# Fitting a nanobody to a Streptomyces winged helix-turn-helix protein

How does one binder surface suit both charged and nonpolar chemistry? On this target, a winged helix-turn-helix domain-containing protein from Streptomyces, long, positively charged arginines lie beside a patch of alanine, glycine and proline. Covering nonpolar groups is generally favorable, whereas polar groups that lose their water need new partners.

Target sequence: SVGVSSTVRPPLRYGDLELDETTYSVHRAGRTVELTPTEYALLRFLVRNAGRTVPKEQLLRHVWQYEHTPPESTVVETYISYLRRKLAALGPPLITTRRGVGYGLA

Starting nanobody: QVQLQESGGGLVQPGGSLRLSCAASGSLSGIDFMGWYRQPPGKQREWVATILTSGITNYADSVKGRFAISRDNAKNTVYLQMNDLKPEDTAVYYCNAYTKKGESWGQGTQVTVSS

Computed backbone of the complex, before any changes:
């Protein structure tokens, strides 16, 4: 139908999370989660890859647009920590770490 | 790395109480929050409670109102006060900590609520 276009973005859902891709708002169990643009992009990528463990290198490439992993970079770990704390304030811990492999959703 | 040691498990009658302890040691900087999970016999591990460094707490619906999580910062210890215990609460209880480097887990402590 004509109503389906590149500007129409259905909300992303994962359990009690809802991400509105038009307004960039996030809710967990109906309550607002205040995210920075980078935190939103990270969460969105994890939600789009739900059911998989996402390697750090893939997160760097897709969320931060890095072609190569910097040797000492801790940006992924830092933003995962920010997301974890904000989400855990509203419900069960959601983001998992598989050491040496990457990150996913519970 | 963070090391976690649970204690306080045991056998208790329905309606009774227990307090579990989780002492954290090692590299304590960078802990985002701590919590408790449990694994009932023959079932998957399930979340019980979380306490953030800010003091915010959250509980699974099945334990809300009966269990209380708390933290003693001077002792680097998190507690789970379990009241009005039921046979369904029988499980191995695991303490965990979420850090920037990943998740750390204790070895678990057995809680058995006899019917």
């Amino acid at each position: 139908s004509v109503g389906v276009s590149s500007t129409v973005r259905p909300p992303l859902r994962y359990g009690d999370l809802e991400l509105d891709e038009t307004t960039y708002s996030v809710h967990r169990a109906g309550r607002t989660v205040e995210l920075t643009p980078t935190e939103y992009a990270l969460l969105r990528f994890l939600v789009r890859n739900a059911g998989r463990t996402v390697p750090k290198e893939q997160l760097l490439r897709h969320v931060w647009q890095y072609e190569h992993t910097p040797p000492e970079s801790t940006v992924v770990e830092t933003y995962i920590s920010y997301l974890r704390r904000k989400l855990a304030a509203l419900g069960p811990p959601l983001i998992t770490t598989r050491r040496g492999v990457g990150y996913g959703l519970a | 790395q963070v090391q976690l040691q649970e204690s306080g498990g045991g056998l208790v009658q329905p309606g009774g109480s227990l307090r579990l302890s989780c002492a954290a040691s090692g590299s304590l900087s960078g802990i985002d929050f701590m919590g408790w999970y449990r694994q009932p016999p023959g079932k998957q591990r399930e979340w019980v409670a979380t306490i953030l460094t800010s003091g915010i707490t959250n509980y699974a619906d099945s334990v809300k109102g009966r269990f209380a999580i708390s933290r003693d910062n001077a002792k680097n210890t998190v507690y789970l006060q379990m009241n009005d215990l039921k046979p369904e609460d029988t499980a191995v209880y695991y303490c965990n900590a979420y850090t920037k480097k990943g998740e750390s887990w204790g070895q678990g402590t057995q809680v058995t609520v006899s019917s």

All structures and binding outcomes here come from computation, with nothing measured in the laboratory. Each variant is made from, and compared with, the best design so far, called the baseline. Substitutions are always in the nanobody.

## 1. L52E/I56L/K101R

In CDR2, Leu52 rests on target Ala88 and Ala89, and Ile56 on the latter; CDR3's Lys101 grazes target Arg99. The variant is a far poorer predicted binder. No reliable complex emerges. Placing a charge against the alanines may be costly, but the three effects cannot be separated.

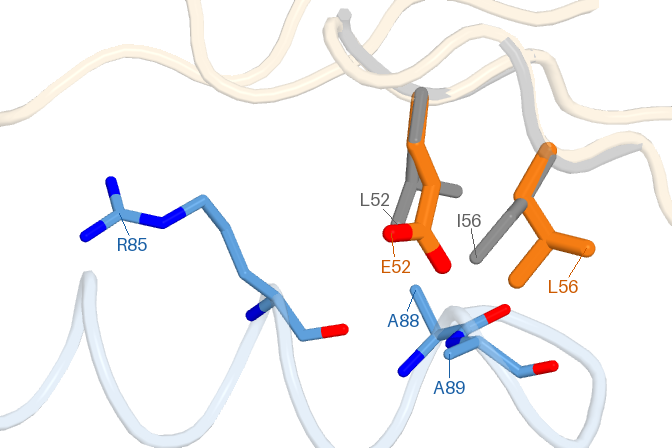
L52E/I56L laid onto the earlier pose near target Arg85, Ala88 and Ala89, with old side chains gray, new ones orange and target residues blue. In every panel, a dashed line is a polar contact in that particular model; the text counts only contacts that most of the models share.

## 2. T50S/Y98D/G102D

Tyr98 in CDR3 lies against target Arg84 and Pro93, while Thr50 and Gly102 only brush target Pro93 and Thr97, respectively. The result is a much poorer predicted binder, with no dependable placement on the target. Losing the aromatic ring is one plausible cause.

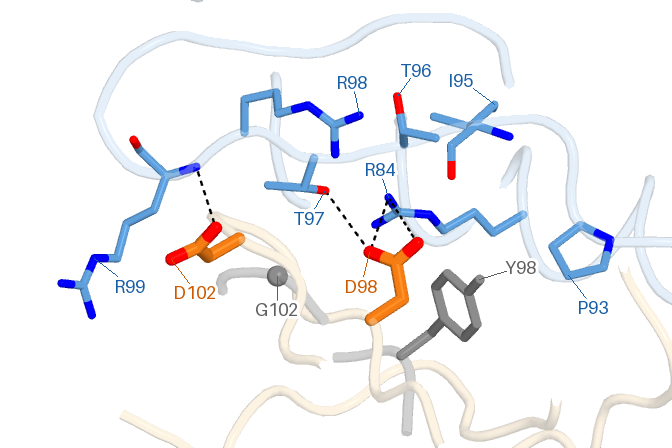
Y98D/G102D near target Arg84, Pro93, Thr97 and Arg99.

## 3. D32N

Asp32 in CDR1 hydrogen-bonds to target Ser81 and forms a salt bridge with target Arg85. This substitution alone gives a far poorer predicted binder, and its binding geometry is uncertain. Asparagine is nearly aspartate's size but neutral, which suggests that the negative charge matters.

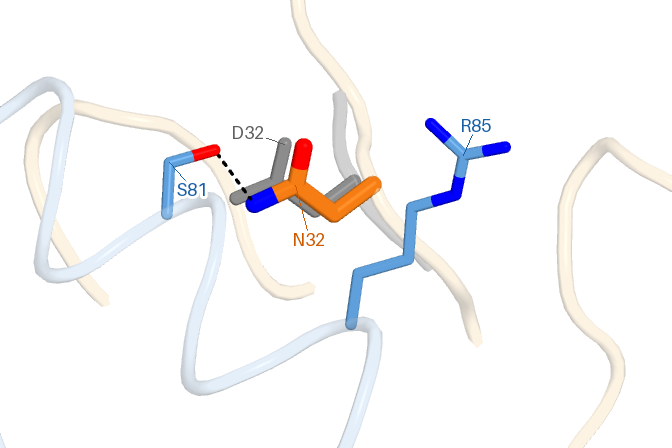
D32N beside target Ser81 and Arg85.

## 4. N58T

Asn58 in CDR2 hydrogen-bonds to the target backbone at Ala88 and Ala89. The variant is a better predicted binder and becomes the baseline. Thr58 sits against target Ala89, and framework Trp47 gains contact with target Gly91. A shorter, branched side chain may fit the helix end more closely, outweighing the lost hydrogen bonds.

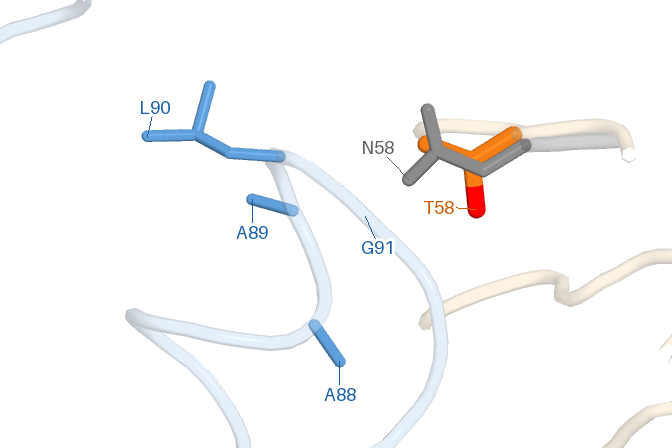
N58T beside target Ala88, Ala89, Leu90 and Gly91.

## 5. T50A/K101E

Thr50 lightly touches target Pro93, and Lys101 makes a backbone hydrogen bond to target Arg99. Together the substitutions yield a poorer predicted binder. Glu101 keeps that bond, but Ala50 has no consistent contact, and binder Phe33 loses its contact with target Arg85. Looser packing may be responsible.

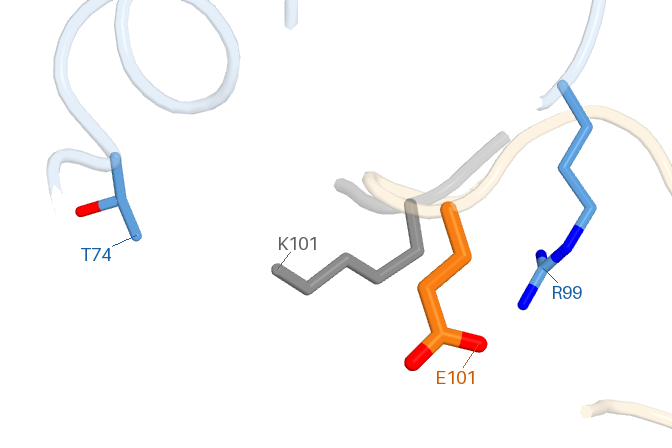
K101E near target Thr74 and Arg99.

## 6. G30S/I56T/T99L

Gly30 in CDR1 has no stable partner, Ile56 rests on target Ala89, and Thr99 skims target Arg84. Predicted binding is about unchanged, so the baseline stays. Ser30 remains unengaged, Thr56 only grazes target Ala89, and Leu99 makes a backbone hydrogen bond to target Arg84. Binder Lys101 meets target Glu77, while binder Lys100 nears the like-charged target Arg85. Gains and losses may cancel.

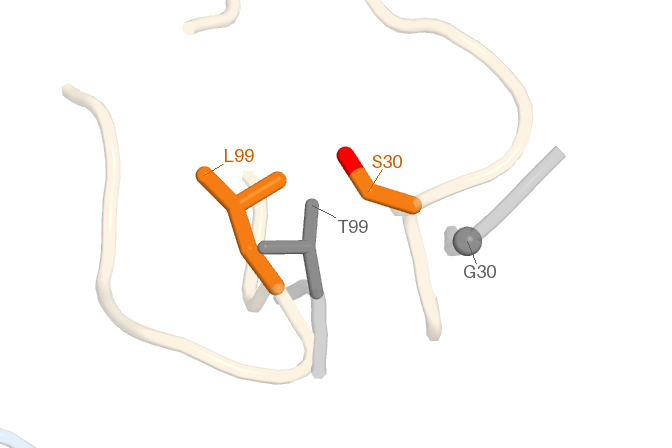
T99L/G30S, with no target residue close enough to draw.

## 7. F33L/T53D/G102E

Phe33 in CDR1 covers target Arg84, Arg85, Ala88 and Pro93. Thr53 in CDR2 lacks a steady partner, and Gly102 brushes target Thr97 and Arg99. This combination is a better predicted binder and is carried forward.

Asp53 forms a salt bridge with target Arg85, and Glu102 another with target Arg99, while Leu33 contacts target Arg84 alone. Nearby, binder Leu52 reaches target Arg85 and binder Lys100 gains a backbone hydrogen bond to target Tyr103, although binder Glu103 loses its salt bridge to target Arg84. Both charge pairing and reduced bulk could contribute.

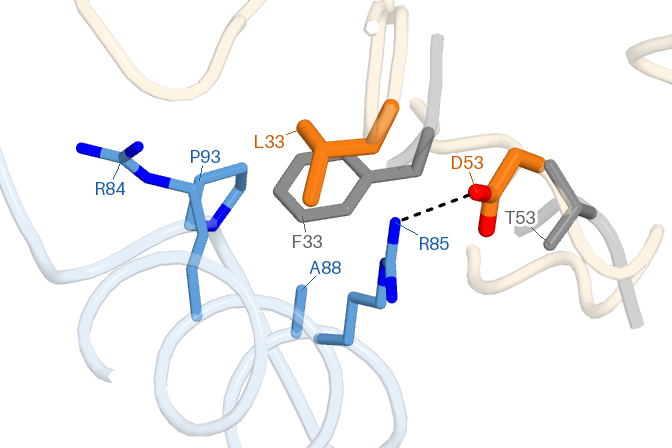
F33L/T53D beside target Arg84, Arg85, Ala88 and Pro93.

## 8. D32E/L33I/E102S

Asp32 engages target Ser81 and Arg85, Leu33 touches target Arg84, and Glu102 pairs with target Arg99. The variant is a comparable predicted binder and is not adopted. Glu32 preserves the hydrogen bond and salt bridge, Ile33 still meets target Arg84, and Ser102 gives up the charge pair. Either acid therefore seems workable at position 32.

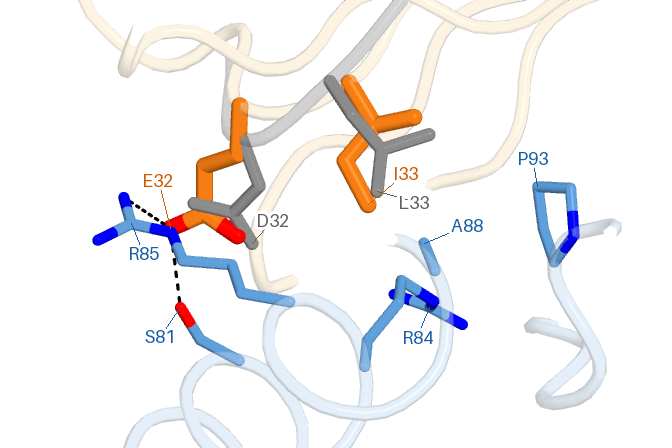
D32E/L33I near target Ser81, Arg84 and Arg85.

## 9. D32S/Y98F/E102F

Asp32 and Glu102 pair with target Arg85 and Arg99, respectively, and Tyr98 leans on target Arg84 and Pro93. A far poorer predicted binder results. Phe98 retains the ring's contacts, but both salt bridges vanish, along with hydrogen bonds to target Ser81 and Arg84. Given D32N, removing the acid at position 32 is the leading suspect.

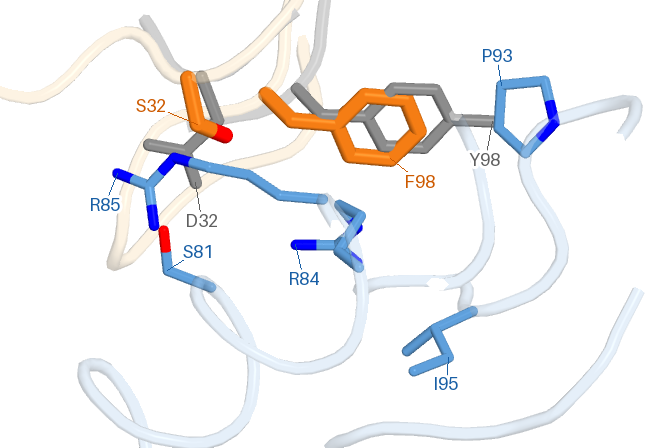
Y98F/D32S near target Ser81, Arg84, Arg85 and Pro93.

## 10. D32A/D53W

Both aspartates form salt bridges with target Arg85, and Asp32 also bonds to target Ser81. Replacing them makes a much poorer predicted binder. Ala32 and Trp53 still touch the arginine, so contact alone apparently cannot replace complementary charge.

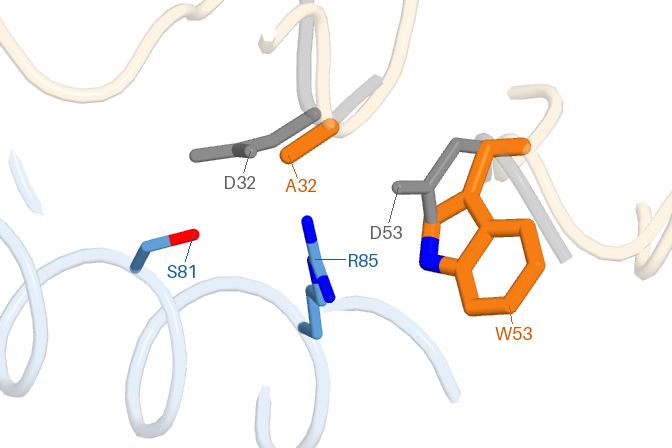
D32A/D53W beside target Ser81 and Arg85.

## 11. L52R/I56N/T58Y

Leu52 lies against target Arg85 and Ala88; Thr58 and, faintly, Ile56 touch target Ala89. The variant is a far poorer predicted binder. It docks differently, with Arg52 grazing target Ala106, Asn56 unengaged, and Tyr58 on target Pro92 and Pro93. Positive charge beside an arginine and extra bulk at the helix end could each disfavor the original arrangement.

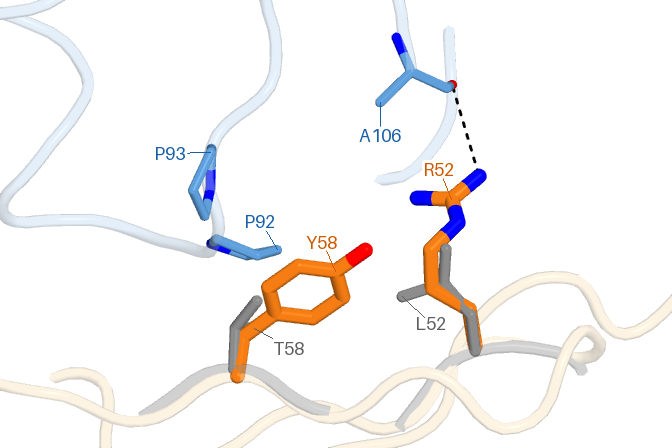
L52R/T58Y near target Pro92, Pro93 and Ala106, with the old binder laid onto the new pose.

## 12. L33F

Leu33 contacts target Arg84, and this substitution restores the starting residue. The reversion is a poorer predicted binder, even though Phe33 also reaches target Ala88 and Pro93. This isolates a preference for leucine in this baseline, which the contacts alone do not explain.

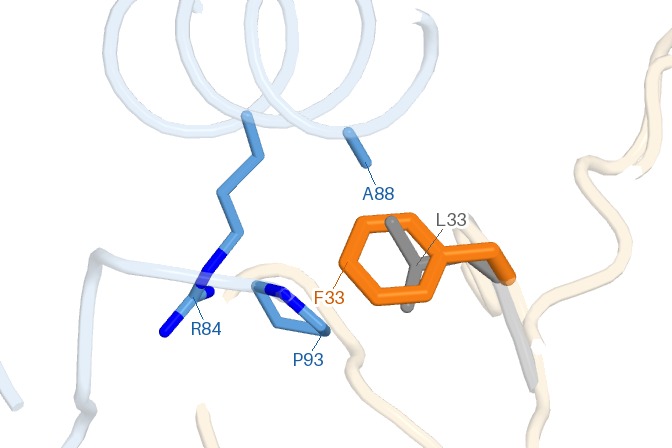
L33F beside target Arg84, Ala88 and Pro93.

## 13. Y98F/T99Q/E103H

Tyr98 rests on target Arg84 and Pro93, Thr99 makes a backbone hydrogen bond to that arginine, and Glu103 bonds to the backbone of target Thr97. These CDR3 changes produce a much poorer predicted binder, with no trustworthy structure to inspect. Losing the acid at binder position 103 may matter, but the other substitutions cannot be cleared.

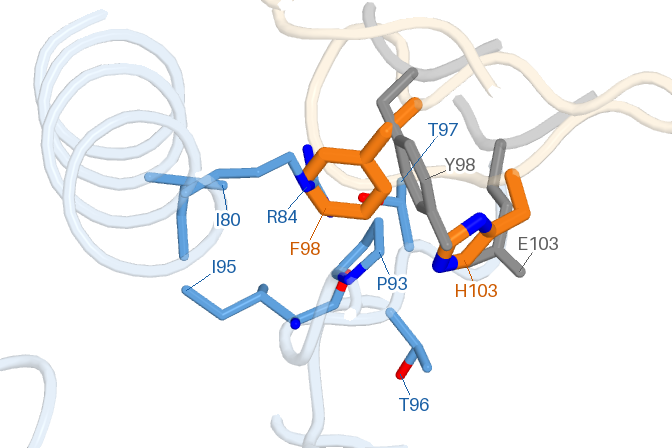
E103H/Y98F laid onto the earlier pose near target Arg84, Pro93 and Thr97.

## 14. T50L/L52I

Thr50 just reaches target Pro93, while Leu52 contacts target Arg85 and Ala88. The pair gives a poorer predicted binder. Leu50 spreads over target Ala88, Pro92 and Pro93, and Ile52 adds target Ala89. However, binder Thr58 shifts from target Ala89 to Gly91, and binder Lys100 approaches target Arg85. The added bulk may displace well-seated neighbors.

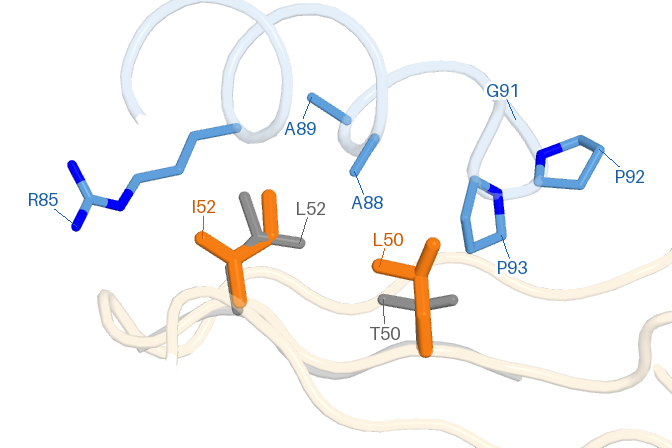
L52I/T50L near target Arg85, Ala88, Ala89, Pro92 and Pro93.

## 15. K100P/E103D

Lys100 touches target Glu77 and Ser81 and makes a backbone hydrogen bond to target Tyr103. The binder's own Glu103 bonds to the backbone of target Thr97. A better predicted binder results, and it becomes the baseline.

Pro100 keeps the contacts with target Glu77 and Tyr103. Asp103 forms a salt bridge with target Arg84 and lies along the target strand at Thr96 and Thr97, adding a backbone-to-backbone hydrogen bond with the latter. The shorter acid may draw CDR3 toward the strand, while proline may stiffen the loop and removes a positive charge near the arginines. Neither substitution is tested alone.

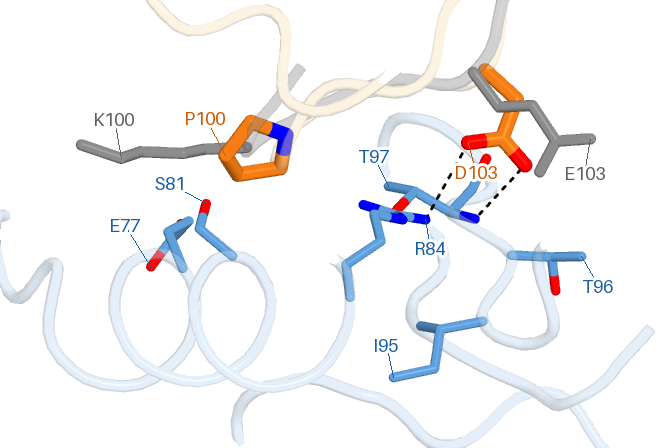
K100P/E103D near target Glu77, Ser81, Arg84, Thr96 and Thr97.

## 16. E102S

Glu102 forms a salt bridge with target Arg99. The variant is neither a better nor a poorer predicted binder, and glutamate stays. Ser102 touches the arginine without pairing charges. As in variant 8, this bridge appears dispensable, perhaps because water competes well for a loop arginine.

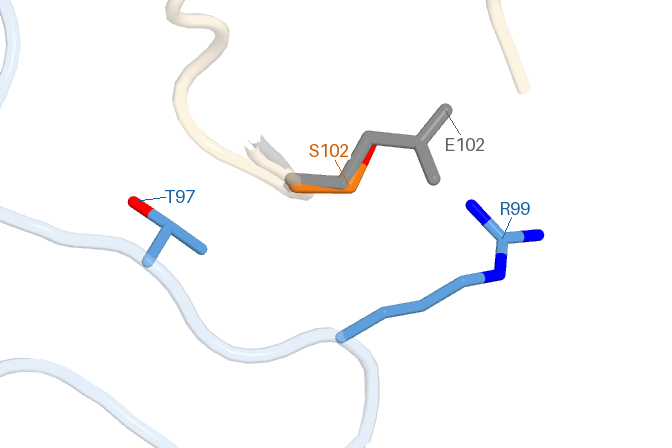
E102S beside target Thr97 and Arg99.

## 17. D32F/I56L

Asp32 now pairs with both target Arg84 and Arg85 while bonding to target Ser81; Ile56 rests on target Ala89. This is a far poorer predicted binder. Phe32 touches the same residues but supplies none of the polar bonds, and Leu56 keeps its alanine contact. The missing carboxylate is again the likely cause.

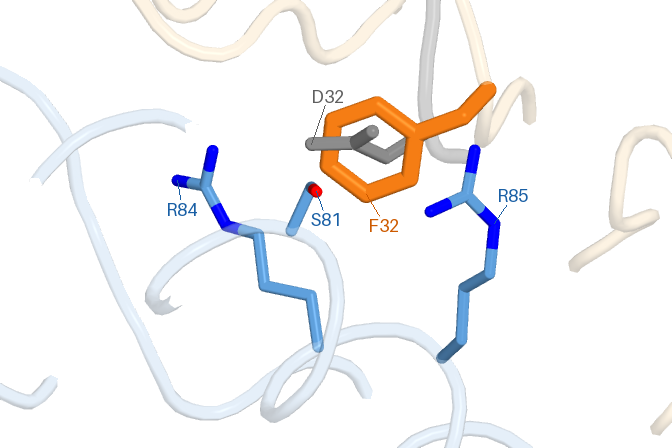
D32F beside target Ser81, Arg84 and Arg85.

## 18. I56L

Ile56, against target Ala89, is now changed alone. The variant is a similar predicted binder, so isoleucine is retained. Leu56 makes the same contact, which points to D32F as the source of the previous variant's loss.

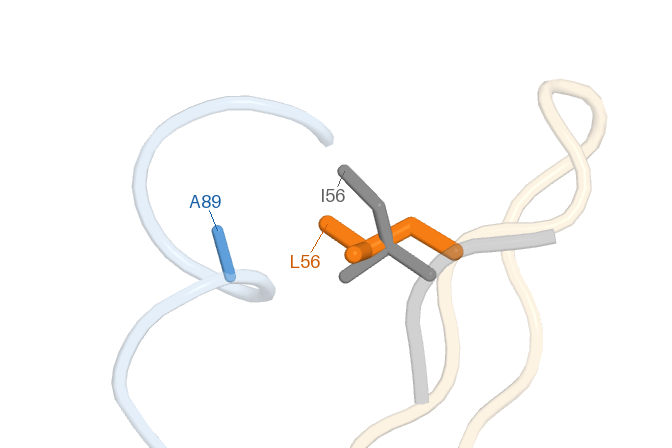
I56L beside target Ala89.

## 19. T58N/Y98E/P100K

Thr58 bonds to the backbone of target Ala88 and touches target Ala89, Tyr98 covers target Arg84 and Pro93, and Pro100 meets target Glu77 and Tyr103. The outcome is a much poorer predicted binder. Glu98 gains a salt bridge to target Arg84 but leaves target Pro93, Asn58 only skims the helix end, and Lys100 sits near target Arg85. The new bridge apparently cannot offset lost packing and charge repulsion.

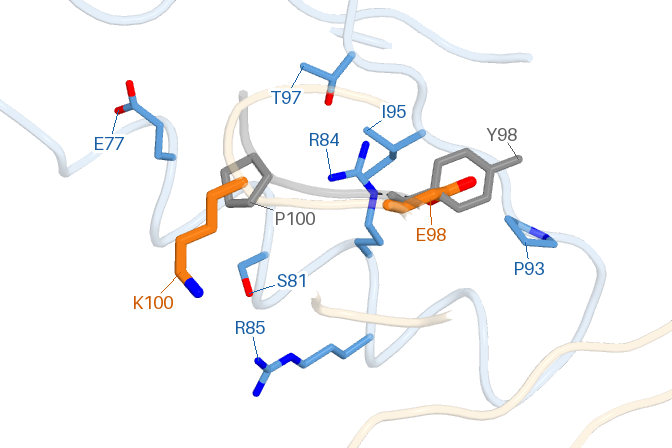
P100K/Y98E near target Glu77, Ser81, Arg84, Arg85 and Pro93.

## What this target wants

The best design is variant 15, which carries F33L/T53D/N58T/K100P/G102E/E103D. It is a far better predicted binder than the starting nanobody, and its interface is modelled with confidence.

Final sequence: QVQLQESGGGLVQPGGSLRLSCAASGSLSGIDLMGWYRQPPGKQREWVATILDSGITTYADSVKGRFAISRDNAKNTVYLQMNDLKPEDTAVYYCNAYTPKEDSWGQGTQVTVSS

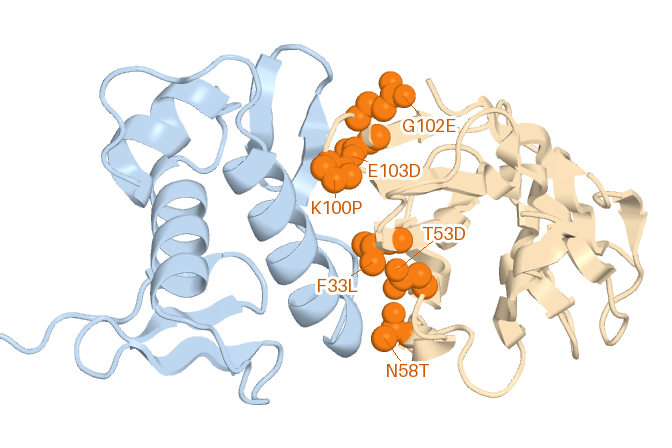
The final complex, with the target pale blue, the binder pale orange and side chains that differ from the start as orange spheres.

The predictions most clearly favor an acid at binder position 32, facing target Ser81, Arg84 and Arg85. Binder Asp53 and Asp103 extend this charge pairing, and Asp103 also holds the target strand, although both arrive alongside other substitutions. The salt bridge from binder position 102 appears optional.

Over the target's alanines and prolines, the predictions favor modest side chains on the binder: leucine over phenylalanine at 33, threonine over asparagine at 58, and either isoleucine or leucine at 56. Binder Trp47, Leu52 and Tyr98 complete this packing, and binder Pro100 sits against target Glu77, though none of these four is tested alone.

The predictions argue against neutralizing binder position 32. On the less direct evidence of combined substitutions, they also disfavor charge at 52, extra bulk at 50 or 58, an acid in place of the ring at 98, and lysine at 100.